# Nanobody mutations at the interface with a Halogeometricum borinquense protein

The target is the thiamine-binding protein domain-containing protein from Halogeometricum borinquense.

Target sequence: MTVIARFEVIPVHDGSLSEDIAQAINALDDFDISYELTATDTVIEADDVDEVFGAVQAAHKAVEGNRVISSVEIDEQRDREQHVEDRIESVASVLGREPKGE

Starting nanobody, numbered sequentially along the chain: QVQLVESGGGLVQAGDSLTLSCAASGRTDSINAVGWFRQHPGKEREFVASIRWDNGRTYYADSVKGRFTISRDDVKNMVYLQMNSLKPEDTAVYYCAAQTRIRGPRRARDYDYWGQGTQVTVSS

The predicted pose of the binder on its target:
């Protein structure tokens, strides 16, 4: 069973993010997950959704500042294995337009 | 772009110590972490220990905590695995691996460059 998540943490300020990223990485490294930090986001892969939630909570808390905004998208496939490299075809069908009430 | 060469494996008795070495060459300025993994016969590679290049933080599998120590010499681009109180269960091929993008430090799939491996055999 595999969980894939997309994670962003955004401290509300206009300065450099390098120190914030370093603190988030230190927190993530304590968990049994795979992740890749890119210029725009972090993709996480784990066998257990509890590791994902623990990791993103720890990363959010590790970022300093008066206001921190985080986004987490979690995709857990319970009846088959999935991996990040397999997602492009499946995600294309899921990322169709979501209706929104206005 | 990164080459890794392991050394220091061999045959020892239970309770002995061994130190493995990993020499890194090539684009070593691009390394973010180095790890040691091991493969028991017929099994997948499992995490042993890793070290972050920039801040020196270390990570260990539960099965080796308190017995193994990972360290580095950043001048020589060497990583060491000091293995104490060896058990027959530690018998495996040990691999040094490096990652050059920021990824998790604990899983084999997050490492892009691999050495050829060195055999460690612990007799009872």
């Amino acid at each position: 069973m595999t969980v894939i998540a997309r994670f962003e943490v955004i401290p509300v300020h206009d300065g450099s993010l390098s120190e914030d990223i370093a603190q988030a990485i230190n927190a993530l490294d304590d968990f049994d997950i795979s992740y890749e930090l890119t210029a725009t986001d972090t993709v996480i892969e784990a066998d257990d959704v509890d590791e994902v939630f623990g990791a993103v909570q720890a990363a959010h808390k590790a970022v300093e500042g008066n206001r921190v905004i985080s986004s987490v998208e979690i995709d857990e496939q319970r009846d088959r294995e999935q991996h990040v490299e397999d997602r492009i075809e499946s995600v294309a069908s899921v990322l169709g337009r979501e209706p929104k009430g206005e | 772009q990164v080459q890794l060469v392991e050394s220091g494996g061999g045959l020892v008795q239970a309770g002995d110590s061994l130190t493995l070495s990993c020499a890194a060459s090539g684009r070593t300025d691009s390394i973010n972490a180095v790890g040691w993994f091991r493969q028991h016969p017929g099994k997948e590679r499992e995490f042993v220990a890793s070290i972050r290049w920039d801040n020196g933080r270390t990570y260990y599998a539960d099965s080796v905590k308190g017995r193994f120590t990972i360290s580095r010499d950043d001048v020589k681009n060497m990583v060491y695995l000091q293995m104490n109180s060896l058990k027959p269960e530690d018998t495996a091929v040990y691999y040094c691996a490096a990652q050059t993008r920021i990824r998790g430090p604990r899983r084999a799939r997050d490492y892009d460059y691999w050495g050829q491996g060195t055999q460690v055999t612990v007799s009872s």

Every structure and effect reported here comes from computational prediction, not from measurement.

## CDR3 and the target strand around S34

Design 1 introduces R109Y and D110W into the binder's CDR3 loop. Predicted affinity falls far below the baseline, which is the starting nanobody. There, R109 forms a salt bridge with target E45 and hydrogen bonds with target S34 and H83, while D110 also bonds to S34. The variant has no reliable placement on the target, perhaps because two bulky aromatics fit this polar patch poorly.

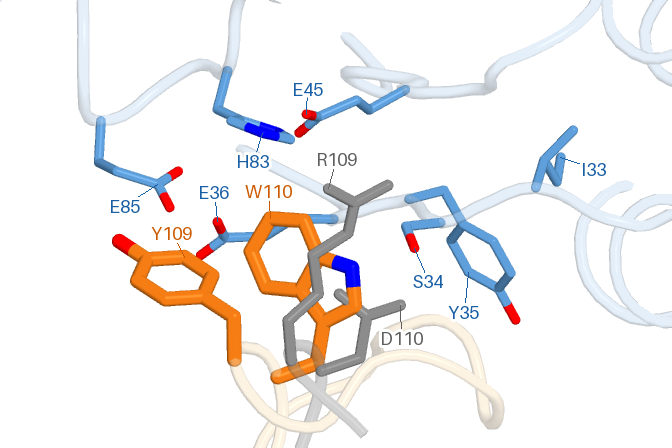
R109Y and D110W near target S34, E45 and H83, with old side chains in gray, new ones in orange and target residues in blue. Each close-up shows one of several predicted models, with close polar atoms joined by dashes; the description keeps to bonds found in a majority of the models.

Design 2 combines G104I and R107H in CDR3, and the interface is predicted to bind much worse. In the baseline, G104 makes a backbone hydrogen bond with the backbone of target Y35, and R107 forms salt bridges with target loop residues D32 and D47. No dependable complex emerges. Isoleucine may crowd the backbone pairing, while the shorter, mostly neutral histidine is unlikely to replace arginine between the acids.

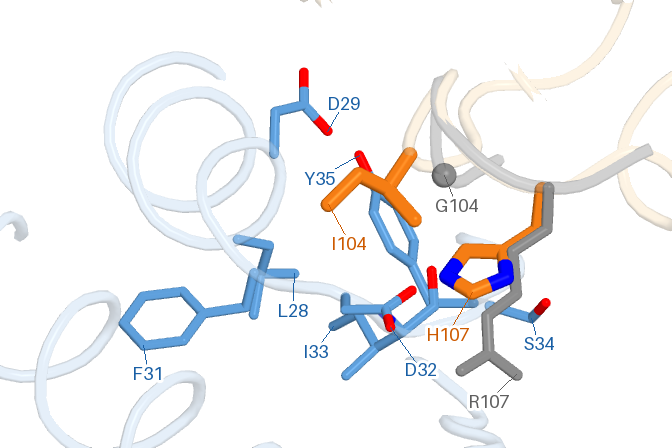
G104I and R107H laid onto the baseline pose, near target D32, S34 and Y35.

With R107Y and D110L in design 3, the expected strength of binding shrinks sharply. Tyrosine lacks the charge that R107 offers target D32 and D47, and a leucine side chain cannot reproduce the hydrogen bond from D110 to target S34. Either loss could matter, but the binding mode is too uncertain to assign new contacts.

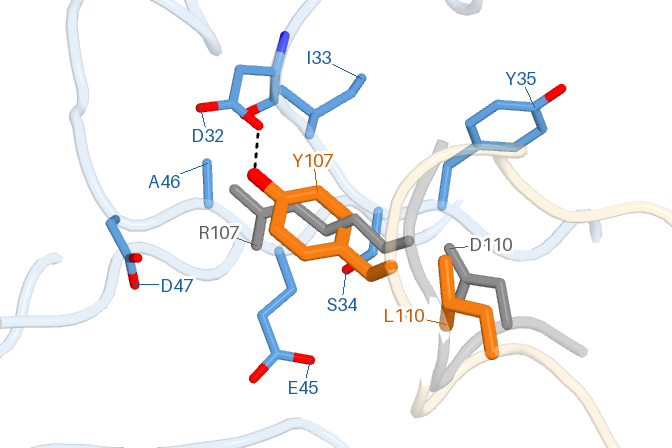
R107Y and D110L near target D32, S34 and D47.

Design 4, carrying R101P and G104Y in CDR3, is predicted to bind the target far worse. Proline removes the charge that pairs R101 with target E36 and restricts the backbone, while tyrosine adds a ring where G104 approaches target Y35. The variant finds no convincing orientation, possibly because the loop can no longer lie along the strand.

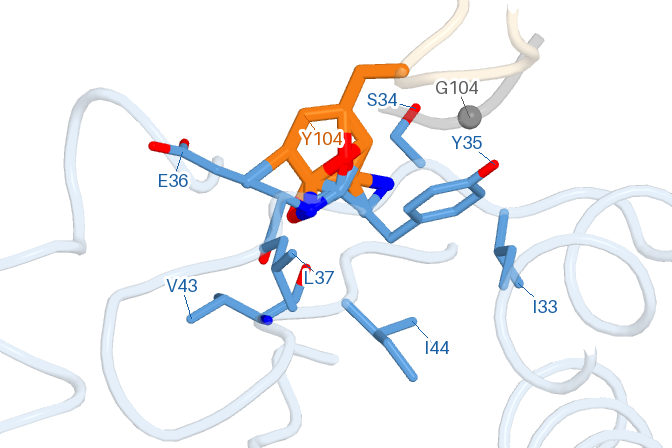
G104Y near target Y35, E36, L37 and V43.

Design 5 pairs Y59W in CDR2 with G104F and, modelled with the target, appears to be a much weaker binder. Baseline Y59 rests against target helix residue D29 and hydrogen bonds to it, whereas neither new ring can be placed reliably. The result again suggests little room at position 104, although the loss of the tyrosine hydroxyl may contribute.

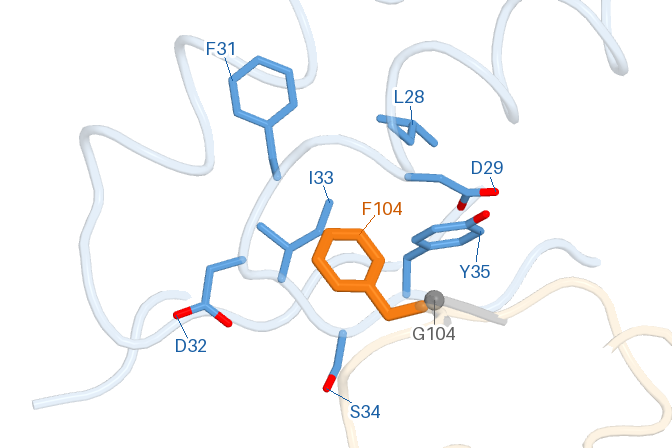
G104F laid onto the baseline pose, near target D29, I33 and Y35.

## The acidic helix and the strand glutamates

Design 6 introduces R57D in CDR2 and R109K in CDR3. Predicted affinity improves, and both mutations enter the baseline. K109 keeps the salt bridge with target E45 and lies against target S34, without arginine's hydrogen bonds to S34 and H83. D57 has no persistent contact, giving up the packing on target N26 and the salt bridge with target D30. Binder I102 also loses contact with target I25. These losses do not explain the gain, but lysine seems sufficient to pair with E45.

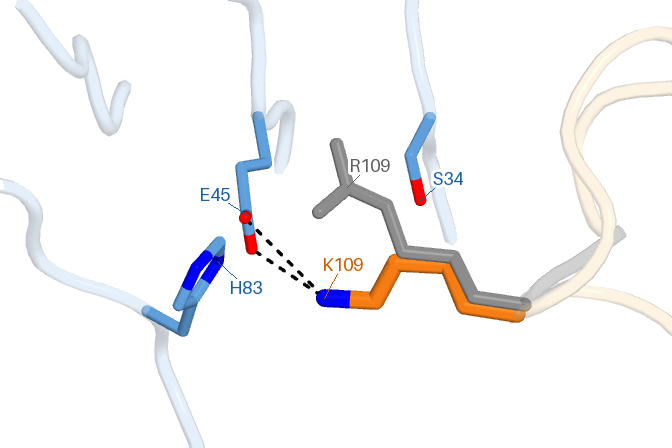
R109K near target S34, E45 and H83.

For design 7, with R101Q and R103L in CDR3, the modelled interface binds worse than this new baseline. Q101 loses the salt bridge with target E36, while L103 lies against E36 as the arginine did. Binder I102 and G104 lose their backbone hydrogen bonds to target L37 and Y35. Binder R107 exchanges a bond to the target D32 backbone for bonds to target S34 and the E45 backbone. The weakened pairing along the strand is a plausible cause of the decline.

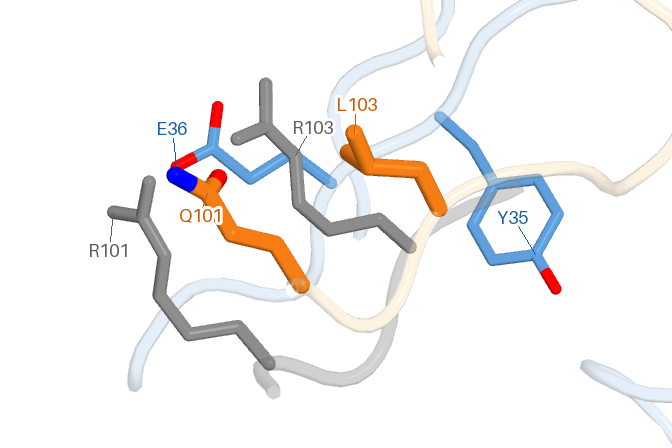
R101Q and R103L near target Y35 and E36.

In design 8, R52T in CDR2 accompanies R103H, and computed binding strength drops steeply. Baseline R52 forms a salt bridge with target D29 and a hydrogen bond with target Y35, while R103 lies against target E36. The shorter replacements may not reach these partners, though no trustworthy complex is available to confirm this.

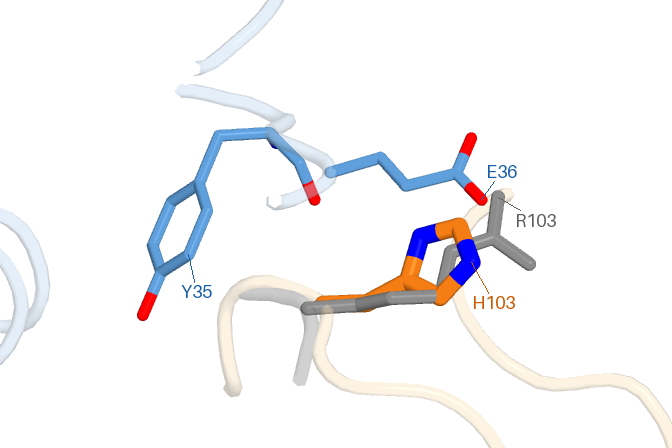
R103H near target Y35 and E36.

## Binder D110 and the central CDR3 residues

Design 9, with I102V and D110N, is expected to bind the target much less well. In the baseline, I102 meets target L37 through packing and a backbone hydrogen bond, and D110 bonds to target S34 and the Y35 backbone. Although both mutations are conservative, the binder's position becomes uncertain. Valine may pack less fully, and asparagine replaces a charged hydrogen bond acceptor with a weaker, neutral one.

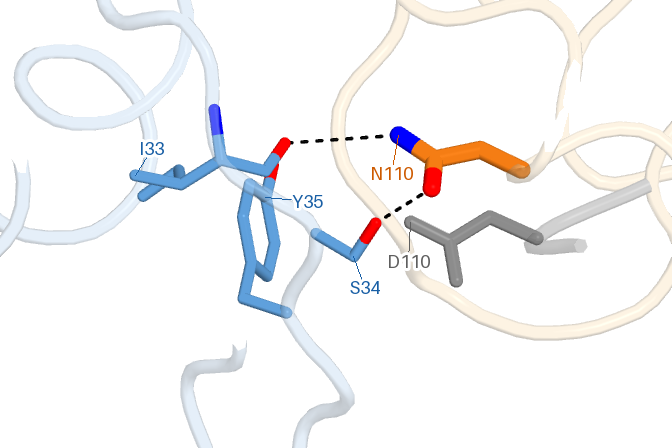
D110N near target I33, S34 and Y35.

Design 10 carries R106L and D110T and looks like a far weaker binder when modelled with the target. Baseline R106 bonds to the backbone of target D29 and rests on D30, at the end of the helix. The new contacts are unresolved, but leucine has no side-chain donor for that backbone, and threonine may not satisfy the strand as aspartate does.

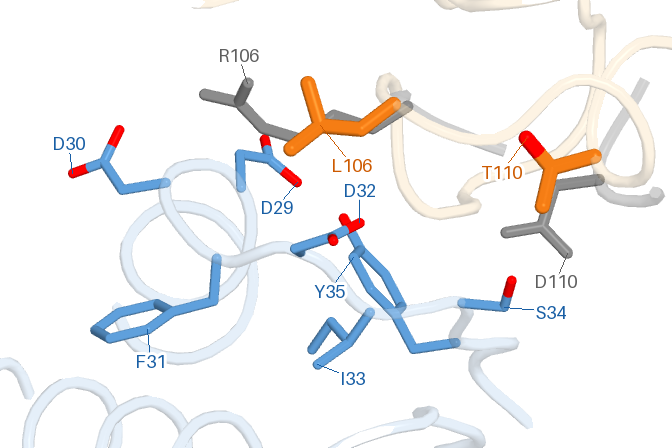
R106L and D110T near target D29, D30, S34 and Y35.

Design 11 introduces R103I and D110Y. Predicted affinity declines heavily from the baseline, with no credible docking arrangement. Isoleucine removes a positive charge beside target E36, and tyrosine puts a large ring where aspartate bonds to target S34 and Y35. The poor results with such varied replacements suggest a preference for D110, although each comes with another mutation.

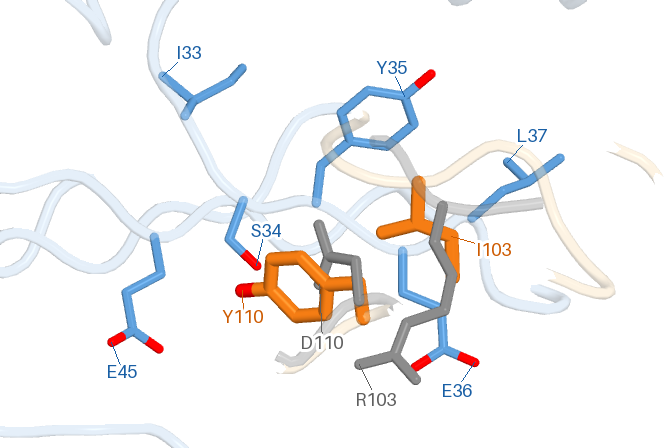
R103I and D110Y laid onto the baseline pose, near target S34, Y35 and E36.

## The surface between the target helix and strand

For design 12, with R101Q and I102F, the interface is predicted to bind better, and both mutations join the baseline. Q101 gives up the salt bridge with target E36. Whereas I102 contacts target L37, F102 lies against target D29 and Y35, and binder R103 now pairs with the Y35 backbone instead of resting on E36. Binder R106 gains contact with target F31 and R107 bonds to target S34, while binder R52 loses its links to D29 and Y35.

The phenyl ring may usefully cover the surface between helix and strand. R101Q also occurs in the less favorable design 7, which points toward F102 as the helpful change without isolating it.

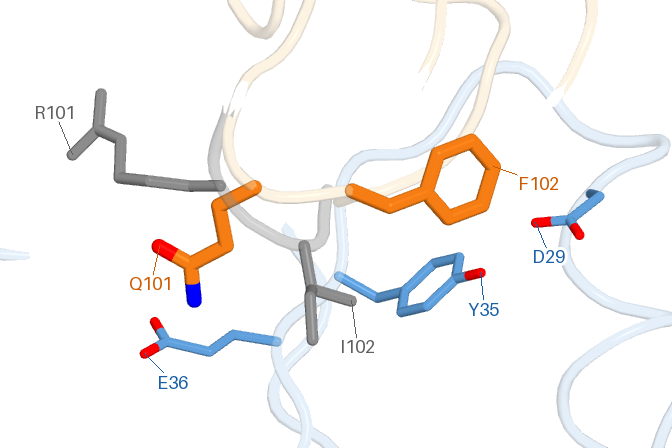
R101Q and I102F near target D29, Y35 and E36, with the previous binder laid onto the new pose.

With P105A and R107Y in design 13, the predicted strength of binding shrinks greatly. Baseline P105 sits against target D29. R107 extends across target D32, I33, S34 and A46, bonds to S34 and the E45 backbone, and forms a salt bridge with D47. The variant cannot be positioned with confidence. Tyrosine probably cannot sustain this network, and alanine may loosen the loop.

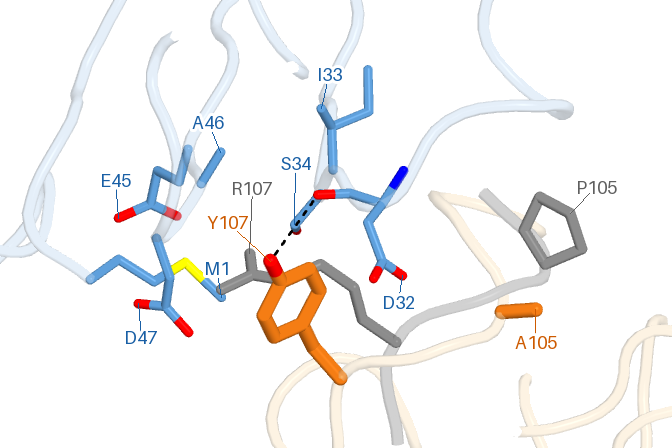
P105A and R107Y near target D32, S34, E45 and D47.

Design 14, with D57R and Y59N in CDR2, is computed to bind the target better and becomes the baseline. The restored R57 touches target N26, where D57 has no steady partner. N59 trades tyrosine's packing and hydrogen bond with target D29 for hydrogen bonds to the D29 backbone and to target D30. A small amide may suit this end of the helix, and removing a negative charge near it may also help. However, design 6 improves with the opposite change at position 57, so arginine cannot be assumed to drive the gain.

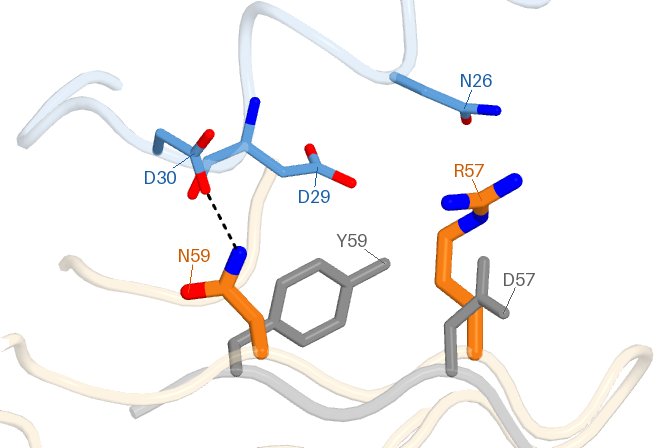
D57R and Y59N near target N26, D29 and D30.

Design 15 combines R57G with R106S and, in the modelled complex, seems a much weaker binder. G57 loses the contact with target N26. S106 bonds to the target F31 backbone, replacing arginine's bond to the D29 backbone and its packing against D30 and F31. Binder N59 also loses its bond to D30. The small residues appear to leave too little of the helix engaged.

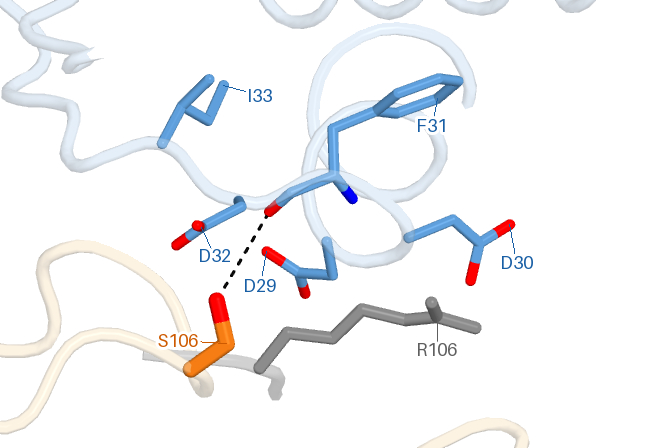
R106S near target D29, D30 and F31.

Design 16 introduces Q101E and G104P. Predicted affinity is far below the baseline, and neither mutation is kept. Baseline Q101 only grazes target E36, as G104 does target D29 and Y35, so lost contacts hardly explain why no reliable complex emerges. Glutamate may repel E36, and proline may forbid a loop conformation that glycine allows.

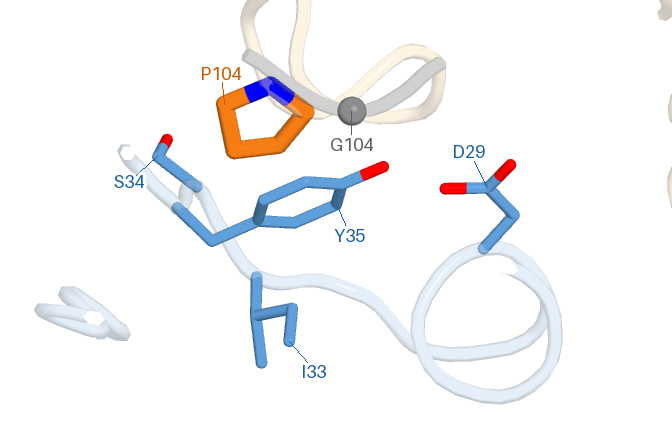
G104P laid onto the baseline pose, near target D29, S34 and Y35.

## The interface as a whole

Design 14 is the best overall, with a confidently modelled interface and predicted binding far better than that of the starting nanobody. It carries Y59N, R101Q, I102F and R109K, with position 57 back to its original arginine.

Its sequence: QVQLVESGGGLVQAGDSLTLSCAASGRTDSINAVGWFRQHPGKEREFVASIRWDNGRTNYADSVKGRFTISRDDVKNMVYLQMNSLKPEDTAVYYCAAQTQFRGPRRAKDYDYWGQGTQVTVSS

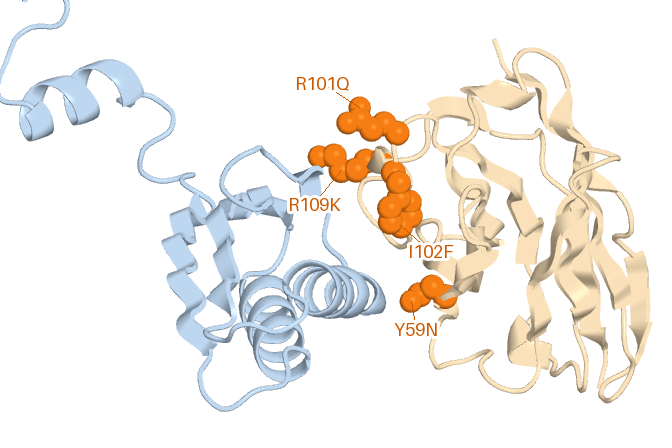
The whole final complex, with the target in pale blue, the binder in pale orange and side chains that differ from the start as orange spheres.

The predictions favor a binder that meets this acidic surface with well-placed positive side chains, mainly from CDR3. These are R106 at the helix end, R107 reaching target D47, and a lysine or arginine at 109 facing target E45. Binder D110 supplies a compact acceptor for target S34. Between helix and strand, the favored arrangement has an aromatic F102 against target D29 and Y35, P105 beside D29, and the R103 backbone paired with Y35. In CDR2, a small polar N59 bonds to the helix while R57 rests on target N26.

Not every salt bridge is needed, since the best design lacks those first made by binder positions 52, 57 and 101. The predictions disfavor bulky residues or proline in place of G104, replacement of D110, and loss of the arginines at 106 and 107. Because every design changes two residues together, these preferences for individual positions remain inferences.